The starting design was a 74-residue, three-helix minibinder against an RpiR family transcriptional regulator from Dielma fastidiosa.

Target sequence: MNPLELIQHNFDSFTKTEEIIAAYVLNDPKDFARAPIETTVEACGTSKAAMIRFAKKLGYNGYAELKYELSRFLIRSSYTNPEDKTEPDQTIQSITNYYCQAIHQINETVTIEQVRTMAKQICHARRVKILAINRTSLAAQQLQMRMLKIGIDSDSINDTVMMNDAINMMNEKDYCLIFTIKDNGKHYQERIANLNDNGCPIGLVTMAALPFASQCRDVINLPPVSKGYAKFIDEQAIYFVFVEILLSELAKIAELDQMALKNS

Starting binder sequence: SAFEREVESKFKSFPILLRALQREKDINNMKYLLGVLKNIYFELYQMVPDRPELAELKRQVDESAAEVEAAAAQ

The predicted pose of the binder on its target:
Amino acid sequence: MNPLELIQHNFDSFTKTEEIIAAYVLNDPKDFARAPIETTVEACGTSKAAMIRFAKKLGYNGYAELKYELSRFLIRSSYTNPEDKTEPDQTIQSITNYYCQAIHQINETVTIEQVRTMAKQICHARRVKILAINRTSLAAQQLQMRMLKIGIDSDSINDTVMMNDAINMMNEKDYCLIFTIKDNGKHYQERIANLNDNGCPIGLVTMAALPFASQCRDVINLPPVSKGYAKFIDEQAIYFVFVEILLSELAKIAELDQMALKNS
Amino acid sequence: SAFEREVESKFKSFPILLRALQREKDINNMKYLLGVLKNIYFELYQMVPDRPELAELKRQVDESAAEVEAAAAQ
């Protein structure tokens, strides 16, 4: 049996902790195989010892063997012999189709009520901070610049020291928006806890099942791009589409607020 | 093929994880497992949009989301 089949076959014998570990692996086997043990331990709310016991329950000598066998299986499963490949080589059409499918899936994962709720928080907040690291910071910066054009001030922050300083100043009058695909760098769990301690409402825009998402007031789940033949496709375009969706609602609220001021 | 094996593995994982969600008592774990079910459904829809099984998976995701929301309100 391959490692995924072993997890599926043994699932009914797992403890609750082992079920969460198994769900993490089955959710994204490739990410699990590449991630350091510390990433998985934190995401599952468990220990290194529990991860080792999980691997031994599956019949491996330990965590390292589980990861090695899963990596080997995934490489073999993802690598196709050219003679076994039946799909046409249409790179432009394939890439555009994967993006189109993901963009259409926004309609299934995001409701207008969620967008309006987040937009109202932004428009009525004293200060808006947009936290994003690495490539998600590009969409956060785009949102900041576009918000200025409609009269809404915000600050996009991609430096972890500056994030801590900003969080310490925020309270219930403010709004903190976080863009993160999977939080591979472990940047947000403690920061979210600190924001909540200060009473600051939090919006989270993510593509993953994150354990700490339940601690955020507003959560928007964006669809990932398909992982089939488009192994090199980046998800950042989906964040730029979301930015346009959010800006549409922000602009409506900003226009209504201006009309209300004129009539008062 | 490798593609078809990945698709069938995801179809097999879904009911296993659905049962785990249905037995779960901790609201944070419920929300996590629901997120996993949503992700598996979306991946399958992107990979094999014409598979008739997807309609039932979507119904089960929507029903589970309502149950988790109701549990969170208590």

All structures and outcomes here were predicted computationally, and none was tested by experiment.

On binder helix 1, Ser9 and Ser13 hydrogen-bonded to target Gln8, while Ile16, Leu17 and Ala20 gathered around target Phe11. Binder Arg19 and Arg23 formed salt bridges with target Asp12 and Glu19, respectively. Helix 2 covered target Ile20 and made hydrogen bonds from Asn39 to target Asn27 and from Gln46 to the backbone of target Pro224 and Ser226. Helix 3 contributed a salt bridge from Lys58 to target Glu108. Each mutant was made from, and compared with, the best design so far, called the template.

## Mutant 1

N39T/E43H/Q46H greatly reduced predicted binding. The edits replaced the hydrogen-bonding amides of binder Asn39 and Gln46, along with Glu43, which had only grazed the target. No reliable pose emerged, so the loss of those bonds was only a possible cause. The starting design remained the template.

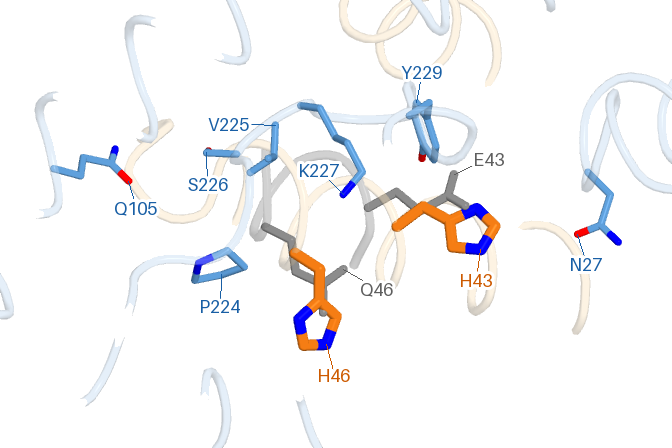
Q46H and E43H, with old side chains gray and new ones orange, beside target residues in blue, including Asn27, Pro224 and Ser226. Throughout, dashed lines are the polar contacts of just the one model drawn; the discussion ignores those that don't recur across predictions.

## Mutant 2

S13N/I16Y/Y32L came out far behind in the prediction and was dropped. Binder Ser13 and Ile16 had engaged the target's Gln8 and Phe11 patch, and Tyr32 had rested against target Ile20 and Pro211. Adding a ring at one site or removing it at the other may have spoiled the fit, but the binder could not be placed with confidence.

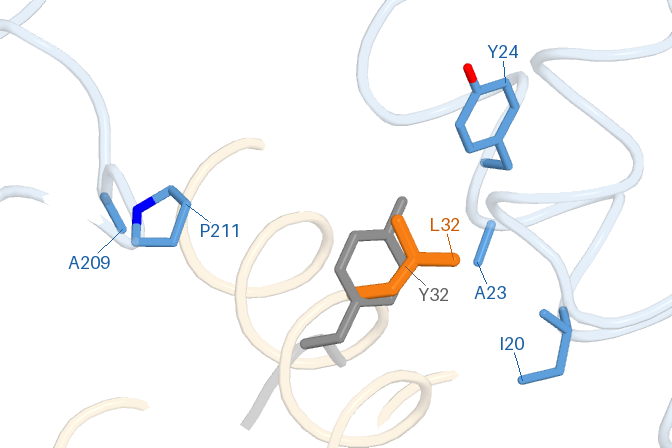
Y32L near target Ile20, Tyr24 and Pro211.

## Mutant 3

G35L/Q46F improved predicted binding. Binder Gly35 had scarcely reached target Ala209, whereas Leu35 lay against target Leu210 and Pro211. Phe46 exchanged the glutamine's hydrogen bonds for packing against target Thr109, Pro223 and Pro224, and its backbone bonded to target Gln105. The pose shifted, and binder Arg19 lost its salt bridge. Covering two largely nonpolar patches probably outweighed the losses, though neither edit was tested alone. Both entered the template.

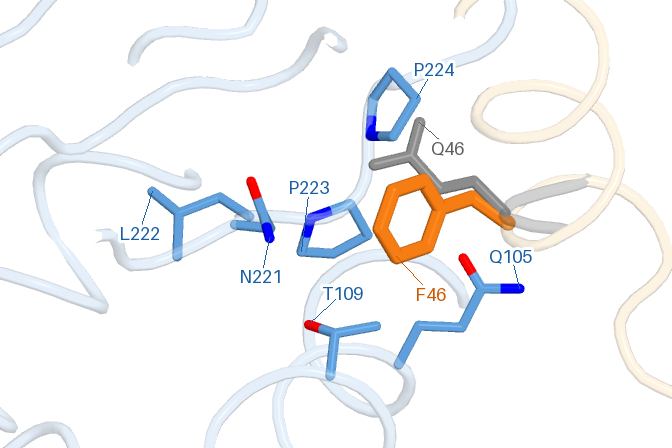
Q46F near target Thr109, Pro223 and Pro224, with the old binder laid onto the new pose.

## Mutant 4

With R5Q/A20Y/F46N, predicted binding was sharply reduced, and the template was kept. Binder Asn46 hydrogen-bonded to target Gln105 and the Pro224 backbone but gave up the ring's nonpolar packing. Binder Tyr20 put a bulky ring against target Phe11 and Glu19, while position 5 stayed peripheral. The pose moved, and the new polar bonds apparently could not make up for lost packing or possible crowding.

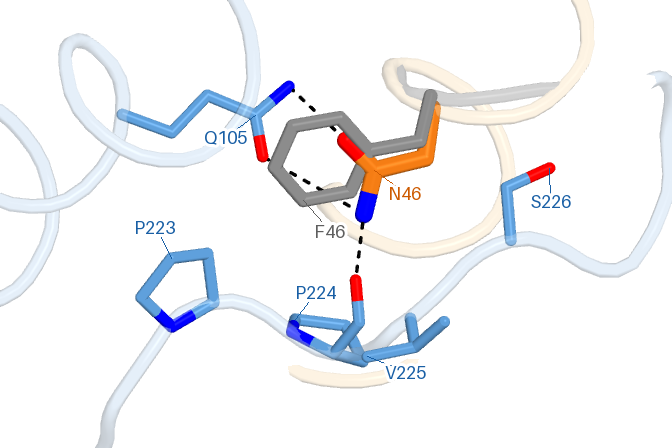
F46N near target Gln105, Pro224 and Ser226, with the old binder laid onto the new pose.

## Mutant 5

V36H/N39L/E43I fell far behind in the prediction and was discarded. In the template, Val36 touched target Ala23 and Asn27, Asn39 bonded to target Asn27 and the Ala209 backbone, and Glu43 paired with target Lys182. Leucine and isoleucine side chains cannot supply those polar interactions, which may explain why no dependable pose was found.

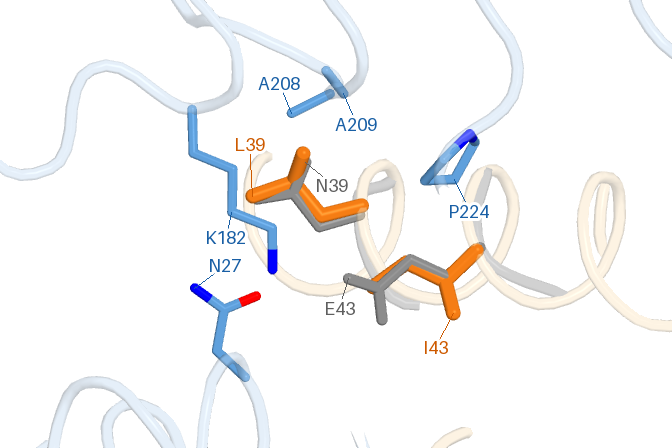
N39L and E43I laid onto the earlier pose, near target Asn27, Lys182 and Ala209.

## Mutant 6

S13N/I16L/I27V came out ahead in the prediction and became the template. Binder Asn13 kept the hydrogen bond to target Gln8 and, being longer than serine, also reached target Leu26. Leu16 sat against target Gln8 and Phe11 as isoleucine had, and binder position 27 made no steady contact. Binder Arg19 regained its salt bridge, so helix 1 may have seated better. The result also suggested that S13N alone had not sunk mutant 2.

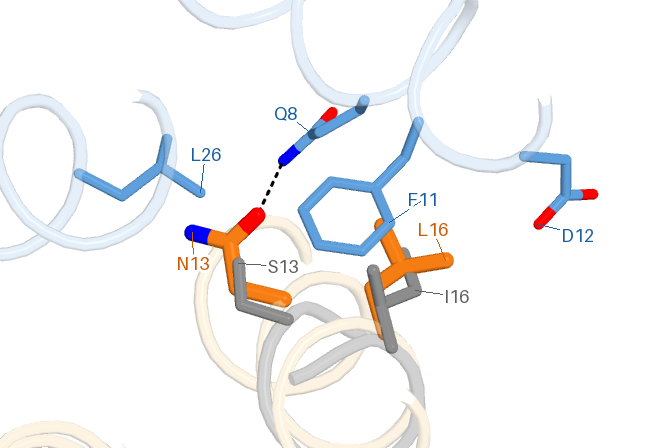
I16L and S13N near target Gln8, Phe11 and Leu26.

## Mutant 7

R5E/Q60L left predicted binding essentially unchanged. Neither binder position, on helices 1 and 3, held a lasting target contact before or after, which probably explained why even a charge reversal was tolerated. The edits were not retained.

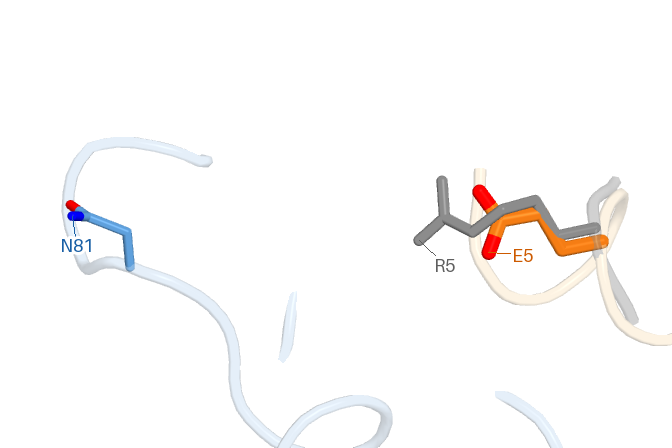
R5E shown with target Asn81.

## Mutant 8

Predicted binding was greatly reduced by S9L/K25Y/N29I, so the template stood. Binder Ser9 had hydrogen-bonded to target Gln8, loop residue Lys25 had brushed target Lys16, and Asn29 had leaned on target Ile20. Losing the serine hydroxyl was a plausible cost, but the mutant's pose was too uncertain to show it.

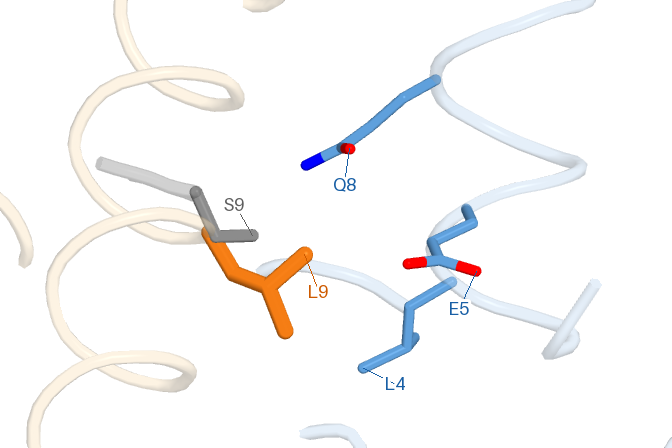
S9L near target Leu4, Glu5 and Gln8.

## Mutant 9

A20H/N39S/M47S finished far behind in the prediction and was set aside. Binder Ala20 had fitted against target Phe11 and Glu19, Asn39 had bridged target Asn27 and Ala209, and Met47 had met target Gly228. Histidine may have been too large and the serines too short, although there was no trustworthy pose to inspect.

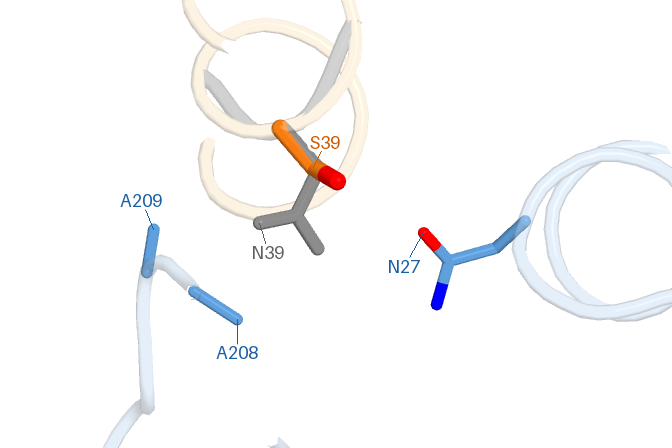
N39S laid onto the earlier pose, near target Asn27, Ala208 and Ala209.

## Mutant 10

N13D/E24Q reduced predicted binding and was not adopted. Binder Asp13 retained the asparagine's contacts with target Gln8 and Leu26, and Gln24 gained a hydrogen bond to the backbone of target Lys16. These local contacts did not explain the decline. The cost may have come from a shift in pose that took binder Leu35 off target Leu210 and Pro211.

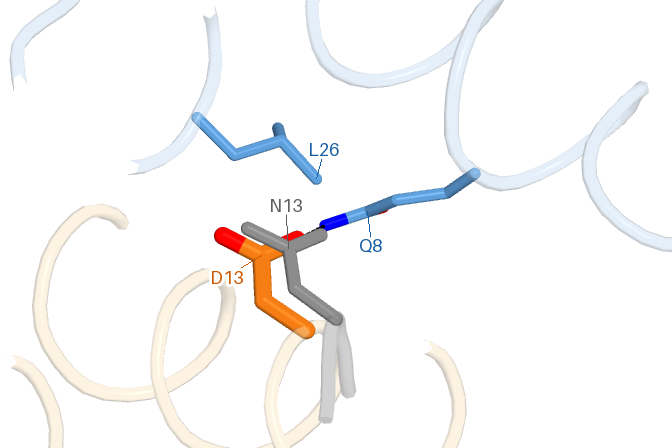
N13D near target Gln8 and Leu26.

## Mutant 11

For F3Y/V36S/F46D, predicted binding was much reduced, and the template stayed. Binder Phe3 had no steady contact, but Val36 had packed against target Ala23 and Asn27, and Phe46 against the patch around target Pro223 and Pro224. No convincing pose formed. Small polar replacements probably weakened both sites, with a charged aspartate especially costly to bury against prolines.

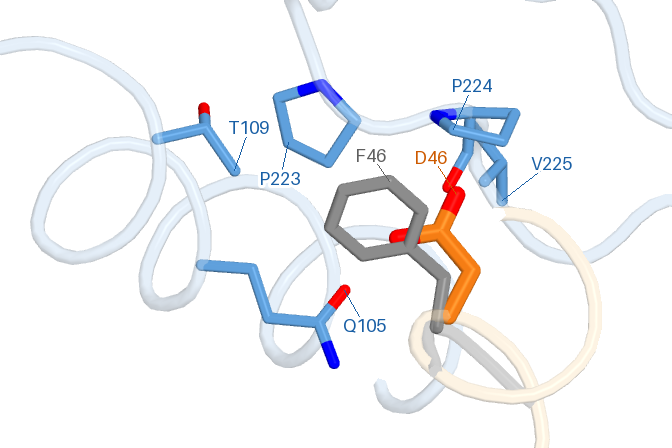
F46D laid onto the earlier pose, near target Thr109, Pro223 and Pro224.

## Mutant 12

P15A/E24Q/D26E improved predicted binding, and all three edits were carried forward. Binder positions 15 and 26 had no persistent target contact, and position 24 only skimmed target Lys16 and Ile20 before and after. Elsewhere, binder Phe3 gained packing against target Lys227, and Glu43 formed a salt bridge with target Lys182. The effect seemed indirect: removing a proline may have steadied helix 1, but that edit was not isolated.

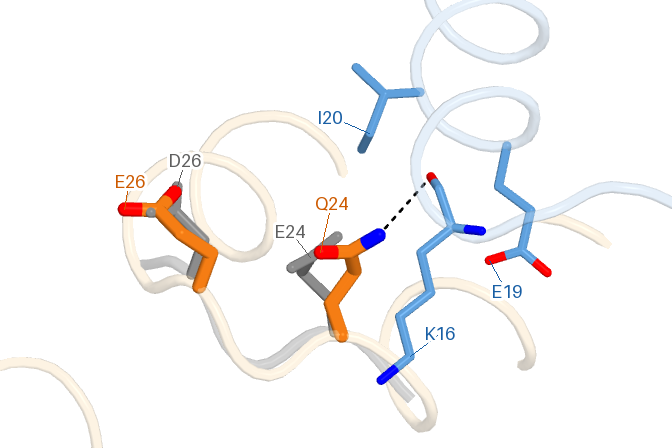
E24Q and D26E near target Lys16, Glu19 and Ile20.

## Mutant 13

N29D/L35F/F46L came out about level in the prediction and was not kept. Binder Asp29 still touched target Ile20, Phe35 covered target Leu210 and Pro211, and Leu46 held target Pro223 and Pro224 while losing Gln105 and Thr109. Both nonpolar patches appeared to accept either an aromatic or an aliphatic side chain.

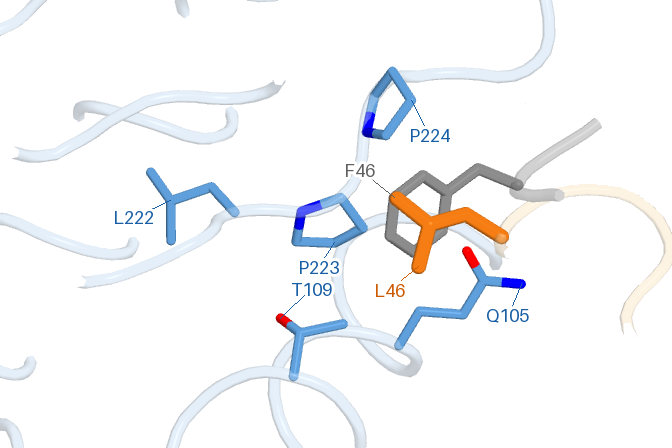
F46L near target Thr109, Pro223 and Pro224.

## Mutant 14

L16Y/L35P strongly reduced predicted binding, leaving the template in place. Binder Tyr16 kept the leucine's packing partners and added a bond to the backbone of target Gln8. Pro35 held target Pro211 but lost Ala209 and Leu210, and it may also have strained helix 2. Tyrosine at binder position 16 had appeared in mutant 2 as well, so either edit could have contributed.

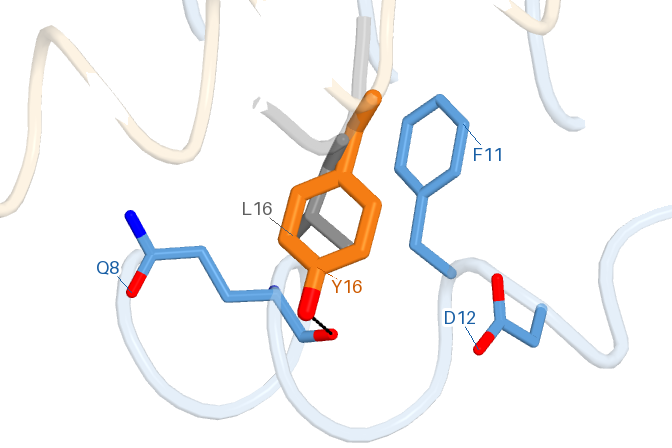
L16Y near target Gln8, Phe11 and Asp12.

## Mutant 15

R19Y/R23Y/M47N came out behind in the prediction and was dropped. The salt bridges to target Asp12 and Glu19 vanished: binder Tyr19 had no stable contact, and Tyr23 made only a backbone hydrogen bond to target Lys16. Asn47 traded packing against target Lys227 and Gly228 for a bond to target Ser226, and the pose shifted. Lost charge pairing was one likely cost.

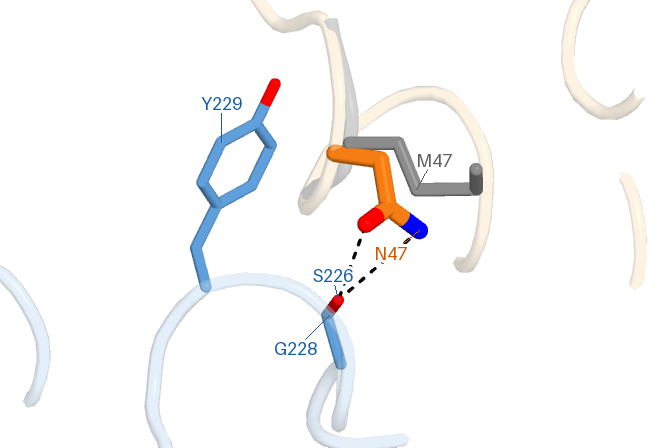
M47N near target Ser226, Gly228 and Tyr229, with the old binder laid onto the new pose.

## Mutant 16

Predicted binding was improved by F42S/A66V, which became the template. Binder Phe42 had pressed against target Met207, Ala208 and Asn221, whereas Ser42 hardly reached Met207. Position 66 on helix 3 had no steady target contact in either form. The contacts did not explain the gain, though relief of crowding or a change within the binder was possible.

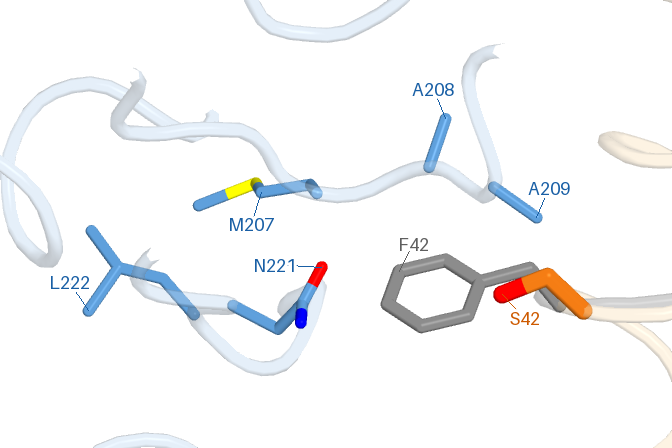
F42S near target Met207, Ala208 and Asn221.

## Mutant 17

S9D/N13A/L16Q landed far behind in the prediction and was discarded. Binder Asp9 kept only the backbone hydrogen bond to target Gln8, while Ala13 lost both its bond to that residue and its contact with target Leu26. Binder Gln16 still packed against target Gln8 and Phe11 and bonded to the Gln8 backbone, but the pose shifted. Weaker side-chain bonding and a polar group beside the target's aromatic ring probably contributed.

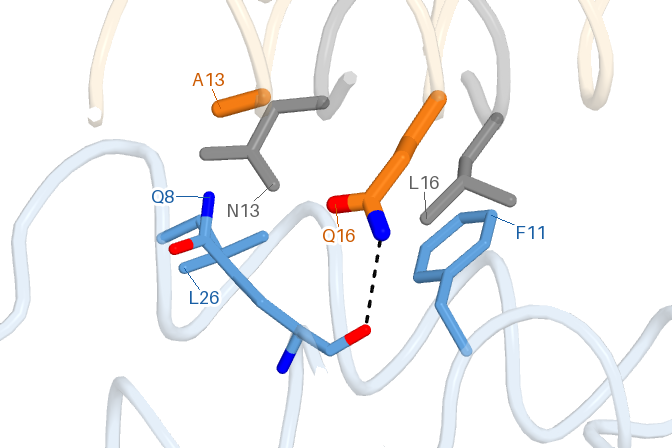
L16Q and N13A near target Gln8, Phe11 and Leu26.

## Final design

Mutant 16 was the best overall, far ahead of the start in the prediction and with a confidently modelled interface. It carried S13N/P15A/I16L/E24Q/D26E/I27V/G35L/F42S/Q46F/A66V.

Final binder sequence: SAFEREVESKFKNFALLLRALQRQKEVNNMKYLLLVLKNIYSELYFMVPDRPELAELKRQVDESAVEVEAAAAQ

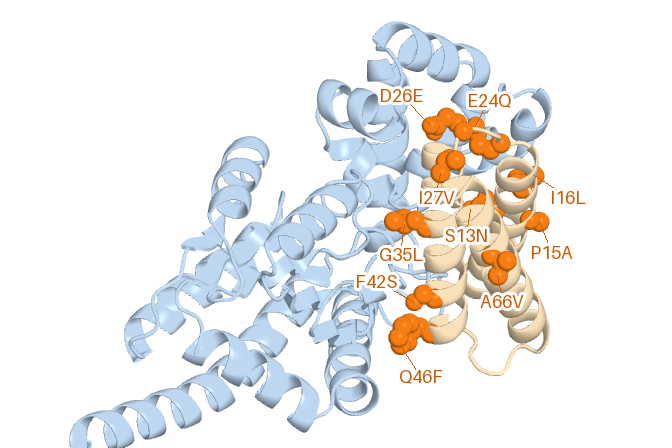
The final complex, with the target pale blue, the binder pale orange and side chains that differ from the start as orange spheres.

## What the predictions favored

On binder helix 1, the predictions favored neutral hydrogen-bonding side chains, Ser9 and Asn13, facing target Gln8. Aliphatic Leu16 and Leu17 and a small Ala20 suited target Phe11, while Arg19 and Arg23 complemented target Asp12 and Glu19.

On helix 2, they favored leucine or phenylalanine at position 35 for target Leu210 and Pro211, and at position 46 for target Pro223 and Pro224. Between these anchors, binder Val36 and Asn39 met target Asn27, and Glu43 paired with target Lys182. Binder Tyr32 and Met47 added packing at either end, while position 42 did not need a large ring.

Because edits always came in groups, the choices to avoid were inferences. On the binder, they were polar or charged residues at 46, proline at 35, bulky rings at 20, tyrosine or glutamine at 16, polar replacements for Val36, and removal of Ser9, Asn39, Glu43 or the interface arginines. Designs generally fared best in the prediction when they covered the target's nonpolar patches while keeping partners for its polar side chains.